# Nanobody interface review: a DUF6916 domain-containing protein

The target is a DUF6916 domain-containing protein from Gammaproteobacteria.

Target sequence: MDSYNFRNLTSIIGEKITVTDKQGNQVQLTLSSVTKNKIDGEQWEAFTASYIGSDGFHIPQGTYSFKHELFGEKQLFLVPNSQTSYETVVTRERANLAEA

Starting nanobody, numbered sequentially along the chain: QVQLQESGGGLVQAGGSLRLSCAASGRNFRELIIGWFRQAPGKEREFVAAVFLLSDFTYNADSVKGRFTISRDNAKNTVSLQMNSLKPEDTAVYYCAAGRGLRRLREGAAYWGQGTQVTVSS

Co-folded model of the target and the binder:
């Protein structure tokens, strides 16, 4: 089960997430909200996480390492919405629970 | 240092409504999750609802879903709890509280108000 999921992220809204680029530069973003997307359901896990940065930096669109103790490390595509706000979108097929 | 001050408590008939308010001030209080807890006589304090001042995020306990609405007014630095369809079971002291993130608010908030009494008569 992927620990970067809707339930885990909801529990850490207001906490800081470390975002690292390929050169090792790090900034912290604050997780500000998590919203389920329209296709979220029994077959698909789909949600958007929103993040707030600061005026001291701006992160261009791209893929970065996101780290937090609750979910570990995840490579995510980040899209800026403004000078200081960003989002990531997850869409993935849910794990099959048909087991013994 | 963050300071929280509740207001709006009182006596109301069952089925009625009340609106509680929490004024927040202090250093960096807008980076906190702010919410409400309540404690009825002889019971443990329970989480009611929370809001993040920097976003549209809100979260309600199941026991109050559909009846209570938490909101924020960033211009006045207040958080409000609109309580509708009140029941005698909602009688409690209501506390405003704040913490860094939702789980820390729920597990051990760093800042607390003094509380405001809500009494719902049958």
């Amino acid at each position: 089960m992927d620990s970067y999921n809707f339930r885990n992220l909801t529990s850490i809204i207001g906490e800081k997430i470390t975002v690292t680029d390929k050169q090792g530069n790090q900034v912290q973003l604050t997780l500000s909200s998590v919203t389920k997307n329209k296709i979220d359901g029994e077959q698909w896990e789909a949600f958007t996480a929103s993040y707030i940065g600061s005026d001291g930096f701006h992160i261009p669109q791209g893929t970065y390492s996101f780290k937090h103790e609750l979910f570990g490390e995840k490579q995510l595509f980040l899209v800026p919405n403004s000078q200081t706000s960003y989002e990531t979108v997850v869409t993935r097929e849910r794990a099959n629970l048909a087991e013994a | 240092q963050v300071q929280l001050q509740e207001s709006g408590g009182g006596l109301v008939q069952a089925g009625g409504s009340l609106r509680l308010s929490c004024a927040a001030s202090g250093r960096n209080f807008r980076e906190l999750i702010i919410g409400w807890f309540r404690q009825a006589p002889g019971k443990e304090r329970e989480f009611v609802a929370a809001v993040f001042l920097l976003s549209d995020f809100t979260y309600n306990a199941d026991s109050v879903k559909g009846r209570f609405t938490i909101s924020r007014d960033n211009a006045k630095n207040t958080v409000s709890l609109q309580m509708n369809s009140l029941k005698p079971e909602d009688t409690a002291v209501y506390y405003c509280a704040a913490g860094r993130g939702l789980r820390r608010l729920r597990e051990g908030a760093a800042y607390w108000g003094q509380g405001t009494q809500v009494t719902v008569s049958s």

All structures here are computed, so every effect on binding is a prediction, not a measurement.

## CDR2 and the neighboring loops

Round 1 makes p.Leu54Ile + p.Phe57Asp + p.Leu102Ser in the binder. Leu54 grazes target Ile52, Phe57 rests against target Thr10 and Ile13, and Leu102 touches target Thr10 while its backbone hydrogen-bonds to Ile13. Predicted binding falls sharply against the starting design. No reliable pose emerges, perhaps because polar groups replace both hydrophobic side chains near target Thr10.

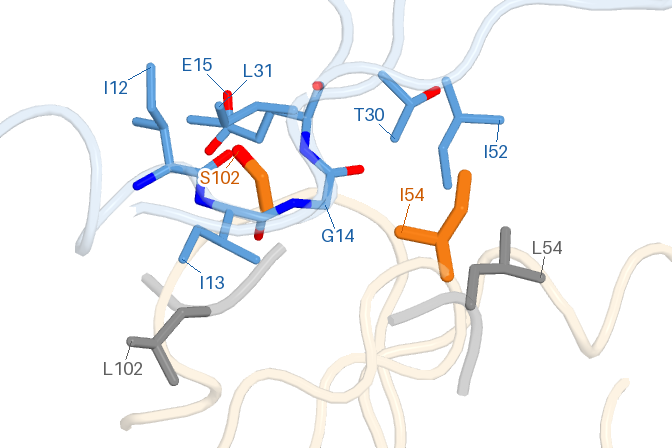
Binder p.Leu102Ser and p.Leu54Ile overlaid on the earlier pose near target Ile13 and Ile52, with old side chains gray, new ones orange and target residues blue. Here and below, any dashes link polar atoms that lie close in one sampled model; the text counts only contacts that most of the models share.

Round 2 makes p.Ile33Met + p.Phe52Ile + p.Ser55Asn. Ile33 meets target Ile13, Phe52 covers target Gly14, Thr30 and Ser32, and Ser55 hydrogen-bonds to the target's Ser32 backbone. The variant is predicted to bind much worse. Its placement is uncertain; losing the flat ring or the compact hydroxyl side chain could each contribute.

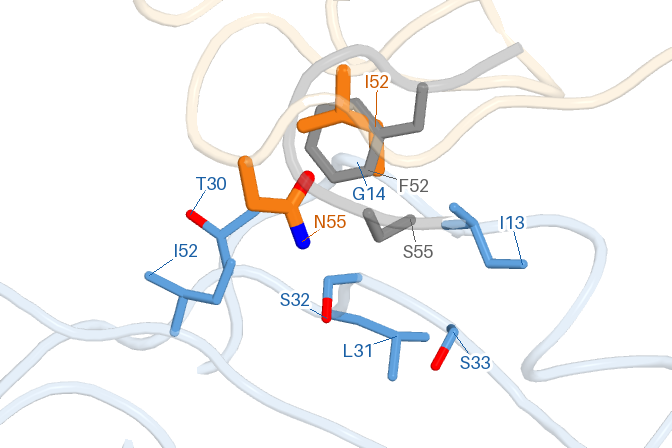
Binder p.Phe52Ile and p.Ser55Asn near target Gly14, Thr30 and Ser32.

Round 3 makes p.Ile33Pro + p.Leu54Ile + p.Gly101Glu. Ile33 contacts target Ile13, Leu54 grazes target Ile52, and Gly101 skims target Ile13, Gly14 and Glu15. With these edits, the binder is expected to bind far worse. No pose is dependable. Proline may distort CDR1, and the new glutamate may repel target Glu15.

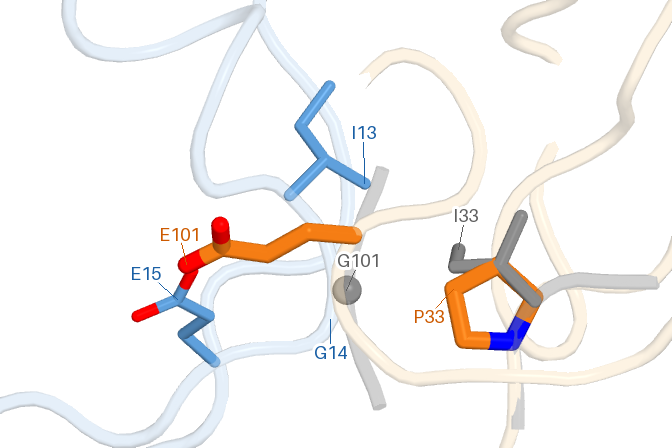
Binder p.Gly101Glu and p.Ile33Pro overlaid on the earlier pose near target Ile13, Gly14 and Glu15.

Round 4 makes p.Phe52Leu + p.Leu54Phe + p.Leu102Gly, changing the ring over target Gly14, the light contact with target Ile52 and the side chain on target Thr10. The variant loses much of its predicted affinity. It has no convincing pose, possibly because shrinking positions 52 and 102 leaves gaps that Phe54 cannot fill.

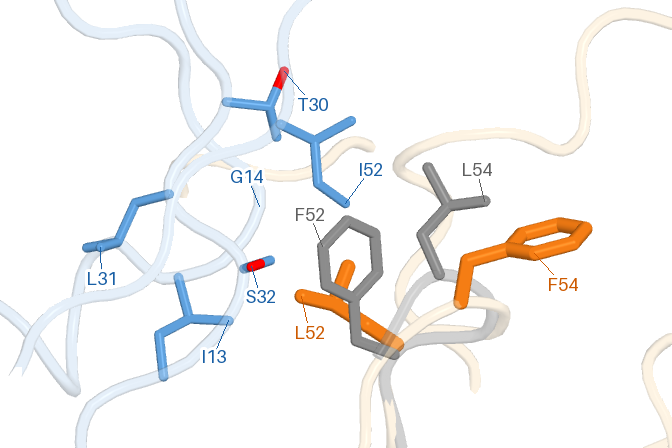
Binder p.Phe52Leu and p.Leu54Phe overlaid on the earlier pose near target Gly14, Ser32 and Ile52.

Round 5 makes only p.Phe57Ile, replacing the ring against target Thr10 and Ile13. The edit greatly weakens predicted binding and leaves the pose unresolved. Isoleucine is also hydrophobic, so the ring's reach and flat shape probably matter.

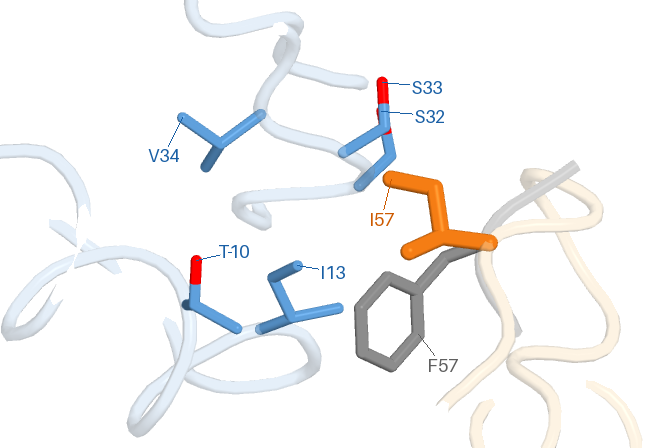
Binder p.Phe57Ile overlaid on the earlier pose near target Thr10 and Ile13.

Round 6 makes p.Leu54Met + p.Phe57Ser + p.Gly101Leu. Phe57 lies against target Thr10 and Ile13, while Leu54 and Gly101 touch the target only lightly. The upshot is far weaker predicted binding, with no settled pose. That fits a need for the ring at 57, although the other edits may contribute.

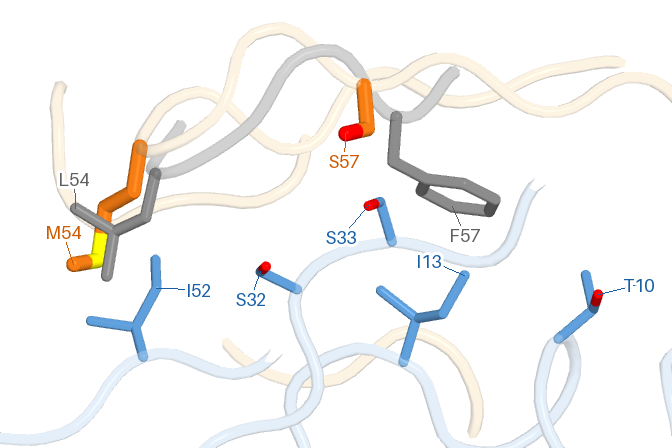
Binder p.Phe57Ser and p.Leu54Met near target Thr10, Ile13 and Ile52.

## CDR3 at target Ser11 to Glu15

Round 7 makes p.Leu54Val + p.Gly101Tyr + p.Arg103Asp. Besides the light contacts at 54 and 101, this alters Arg103, which forms salt bridges with target Glu15 and Glu69, leans on Ile12 and shares a backbone hydrogen bond with Ser11. Computed binding drops steeply. No trustworthy pose remains, plausibly because aspartate brings negative charge to an acidic patch.

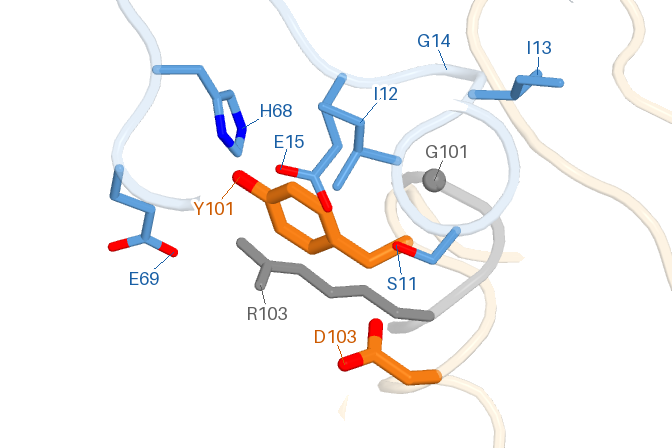
Binder p.Arg103Asp and p.Gly101Tyr overlaid on the earlier pose near target Ile12, Glu15 and Glu69.

Round 8 makes p.Ile33Gln + p.Phe52Asn + p.Arg103Asn, at residues touching target Ile13, Gly14 and the glutamate pair, respectively. The variant is modeled to bind much worse and cannot be placed reliably. Neutral amides probably replace neither the hydrophobic surfaces nor the positive charge.

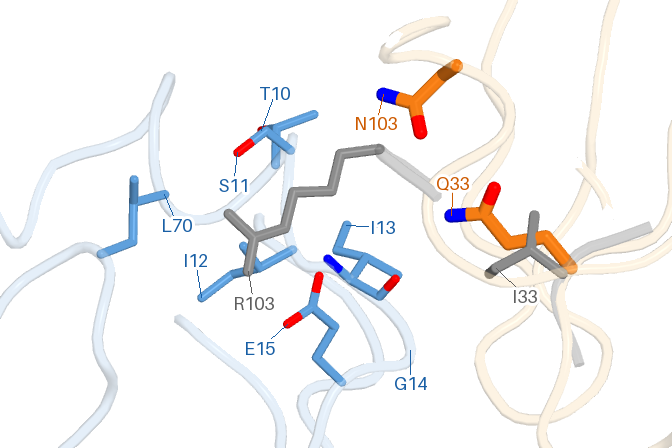
Binder p.Arg103Asn and p.Ile33Gln overlaid on the earlier pose near target Ile12, Ile13 and Glu15.

Round 9 makes p.Arg100Leu + p.Gly101Ala + p.Arg103Pro. Arg100 and Gly101 brush target Glu15, and Arg103 pairs with its charge. If these edits are made, binding is expected to be far poorer. The pose is again uncertain. Proline lacks both a charge and a backbone NH, either of which could matter here.

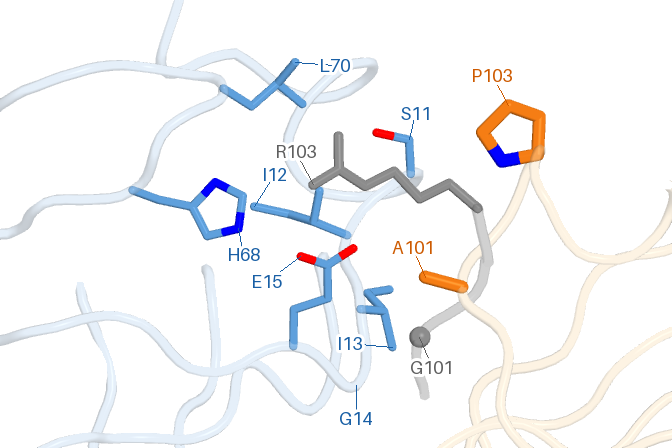
Binder p.Arg103Pro and p.Gly101Ala overlaid on the earlier pose near target Ser11, Ile12 and Glu15.

## Contacts with target Ser32 and Ile13

Round 10 makes p.Ser55Leu, replacing the serine that nestles against target Ser32 and hydrogen-bonds to its backbone. The variant suffers a large loss of predicted affinity, with no clear pose. Leucine's side chain cannot hydrogen-bond and may be too bulky.

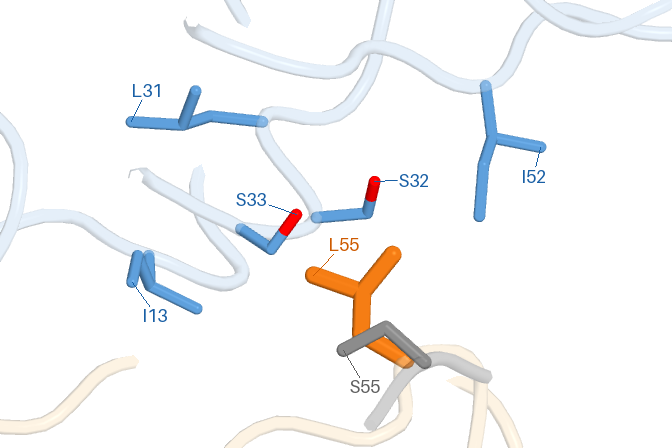
Binder p.Ser55Leu overlaid on the earlier pose near target Leu31, Ser32 and Ser33.

Round 11 makes p.Ile33Leu at the CDR1 contact with target Ile13. The edit improves predicted binding. Leu33 touches the same residue, so the contacts do not explain the gain, though its different branching may fit better. This becomes the best design so far, and Leu33 carries forward.

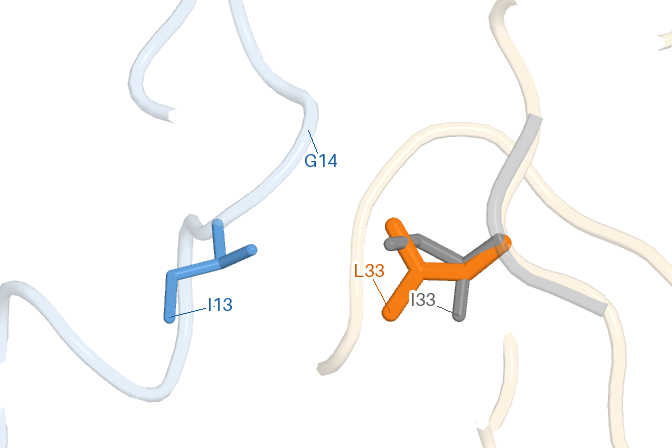
Binder p.Ile33Leu beside target Ile13 and Gly14.

## The surfaces around target Gly14 and Glu15

Round 12 makes p.Phe52Tyr + p.Arg100Tyr + p.Ala110Lys. Phe52 now spans target Ile13, Gly14, Thr30 and Ser32, Arg100 skims target Gly14 and Glu15, and Ala110 has no stable contact. The result is much weaker predicted binding than the best design so far. With no reliable pose, the cause is unclear.

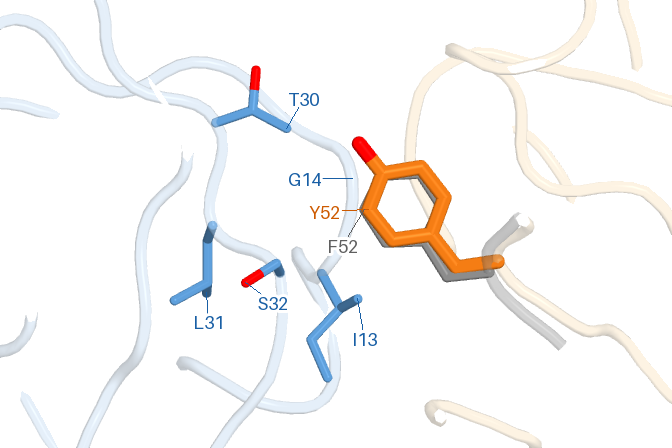
Binder p.Phe52Tyr near target Ile13, Gly14, Thr30 and Ser32.

Round 13 makes p.Phe29Val + p.Arg100Tyr + p.Arg106Ile. Only Arg100 touches the target, lightly, at Gly14 and Glu15. Predicted binding goes up. Tyr100 keeps that light contact and the other two stay clear, but binder Arg104 gains a salt bridge with target Glu15, suggesting that CDR3 settles differently. No edit can be credited alone, and all three carry forward.

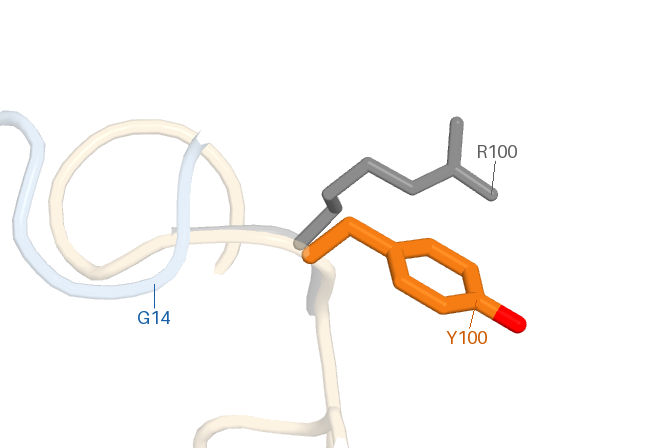
Binder p.Arg100Tyr near target Gly14.

Round 14 makes p.Phe52Tyr + p.Leu53Trp + p.Thr58Arg. Phe52 covers target Ile13, Gly14, Thr30 and Ser32; the other two make no lasting contact. The variant is predicted to bind about as well as the best design so far. Tyr52 retains only target Gly14 and Ser32, while Trp53 and Arg58 add no contacts, so any compensation is probably indirect. The edits are set aside.

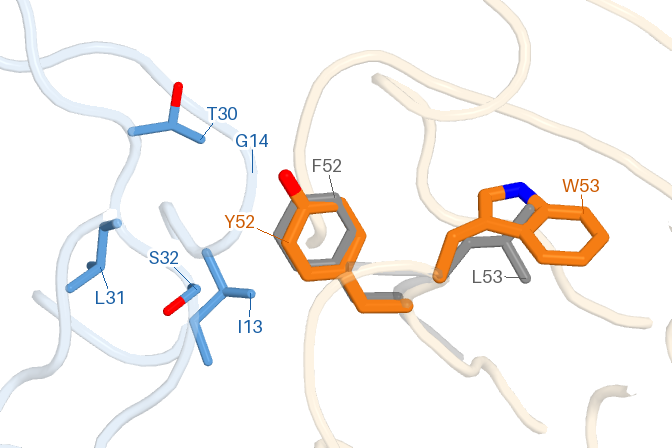
Binder p.Phe52Tyr and p.Leu53Trp with target Gly14, Thr30 and Ser32.

Round 15 makes p.Phe52Leu + p.Gly101Ser + p.Arg104Lys. Phe52 covers the same patch, Gly101 skims target Ile13 to Glu15, and Arg104 forms a salt bridge with target Glu15. With these edits, the binder is expected to bind worse. Ser101 gains contact with target Ile12 and a hydrogen bond to Glu15, and binder Leu54 reaches target Thr30. However, Leu52 keeps only target Ser32 and Lys104 loses the salt bridge, which probably outweighs those gains.

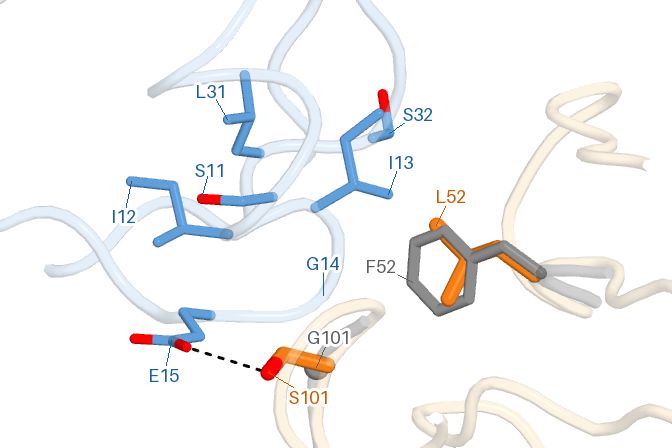
Binder p.Phe52Leu and p.Gly101Ser near target Ile12, Glu15 and Ser32.

Round 16 makes p.Phe52Tyr alone, adding a hydroxyl to the ring over target Gly14. The variant loses a great deal of predicted affinity and has no dependable pose. The hydroxyl may be awkward to accommodate, but round 14 shows that the cost depends on the surrounding binder residues.

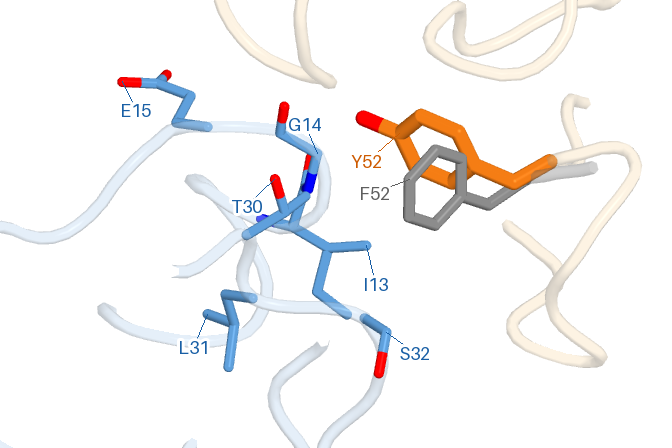
Binder p.Phe52Tyr overlaid on the earlier pose near target Gly14, Thr30 and Ser32.

Round 17 makes p.Arg103Thr, replacing the arginine that lies along target Ser11 and Ile12 and pairs with Glu15 and Glu69. The edit severely weakens predicted binding, leaving the pose undefined. Threonine can still make backbone hydrogen bonds, so the missing length and charge are the likely cause.

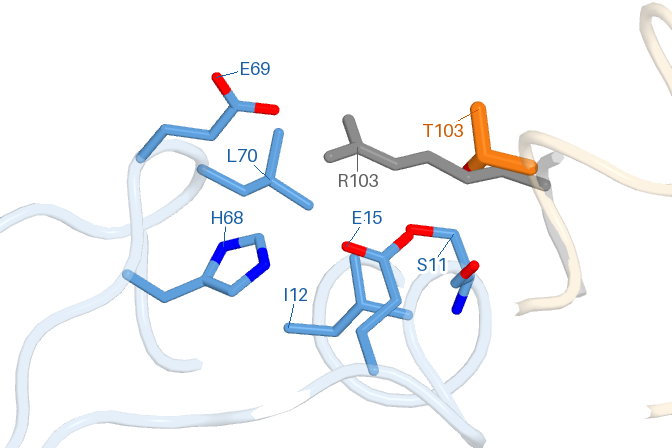
Binder p.Arg103Thr overlaid on the earlier pose near target Ile12, Glu15 and Glu69.

## CDR1 and CDR2 around the contact surface

Round 18 makes p.Leu32Tyr + p.Leu53Trp + p.Thr58Arg, at positions with no persistent target contact. The upshot is better predicted binding. The new side chains also stay off the target, but binder Tyr100 now rests on target Glu15 and hydrogen-bonds to the Lys16 backbone, and binder Arg104 pairs with target Glu69. The edits may reposition the loops indirectly, and all three carry forward.

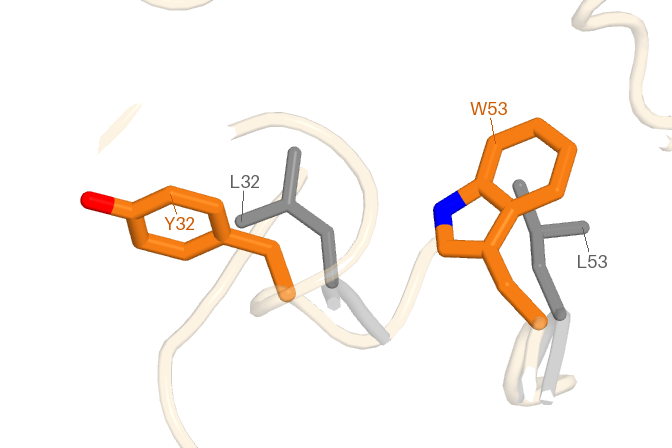
Binder p.Leu32Tyr and p.Leu53Trp, with no target residue close enough to draw.

Round 19 makes p.Asn28Asp + p.Phe52Tyr + p.Ala110Lys. Only Phe52 contacts the target, at Gly14, Thr30 and Ser32. Predicted binding is level with the best design so far. Tyr52 keeps those contacts and adds target Ile13, while the other two make none. Tyrosine again seems tolerated in a design containing Trp53 and Arg58, though their role is unproven. The edits are not kept.

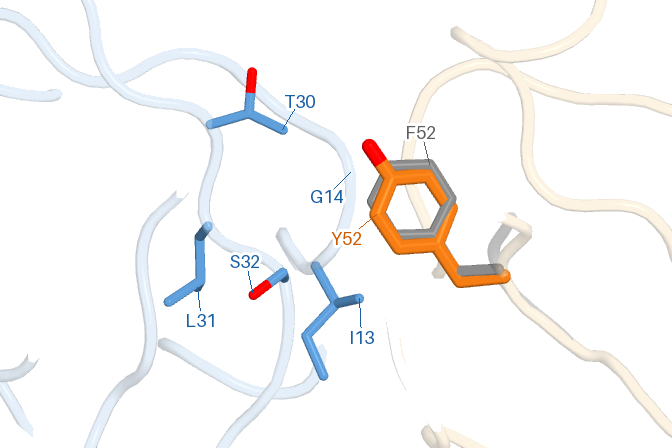
Binder p.Phe52Tyr against target Ile13, Gly14, Thr30 and Ser32.

## What this target wants from a binder

The best design overall comes from round 18 and carries p.Phe29Val + p.Leu32Tyr + p.Ile33Leu + p.Leu53Trp + p.Thr58Arg + p.Arg100Tyr + p.Arg106Ile. Its modeled interface is confident, and it is predicted to bind far better than the starting design.

Final sequence: QVQLQESGGGLVQAGGSLRLSCAASGRNVREYLIGWFRQAPGKEREFVAAVFWLSDFRYNADSVKGRFTISRDNAKNTVSLQMNSLKPEDTAVYYCAAGYGLRRLIEGAAYWGQGTQVTVSS

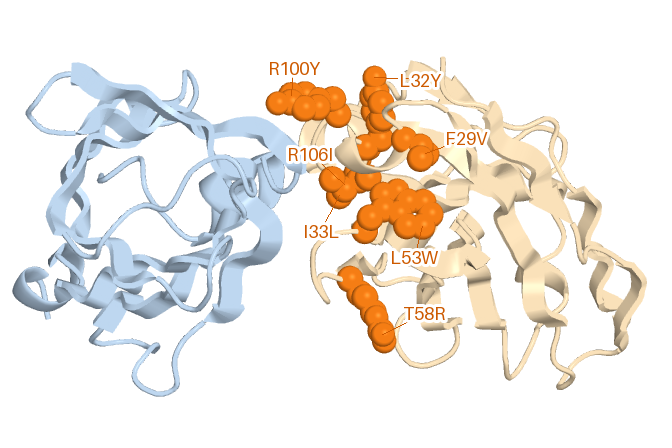
The final complex, with the target pale blue, the binder pale orange and side chains that differ from the start as orange spheres.

The predictions favor keeping the original core: Phe52 over target Gly14, Thr30 and Ser32, the small hydrogen-bonding Ser55 at target Ser32, and aromatic Phe57 against target Thr10 and Ile13. They also favor long, positive Arg103 at target Glu15 and Glu69. The backbones of Leu102 and Arg103 pair with target Ile13 and Ser11, though Leu102's hydrophobic side chain is never tested alone.

Around that core, the predictions prefer leucine to isoleucine at binder position 33. Tyr100 along target Glu15 and Lys16 and Arg104 at the acidic patch accompany the predicted gains, without being isolated.

The predictions argue against losing the rings at 52 and 57, adding bulk at 55 or removing the charge at 103. Tyr52 is at best neutral. Further gains look most likely beside and behind the core, where edits may adjust the loops while leaving the anchors intact.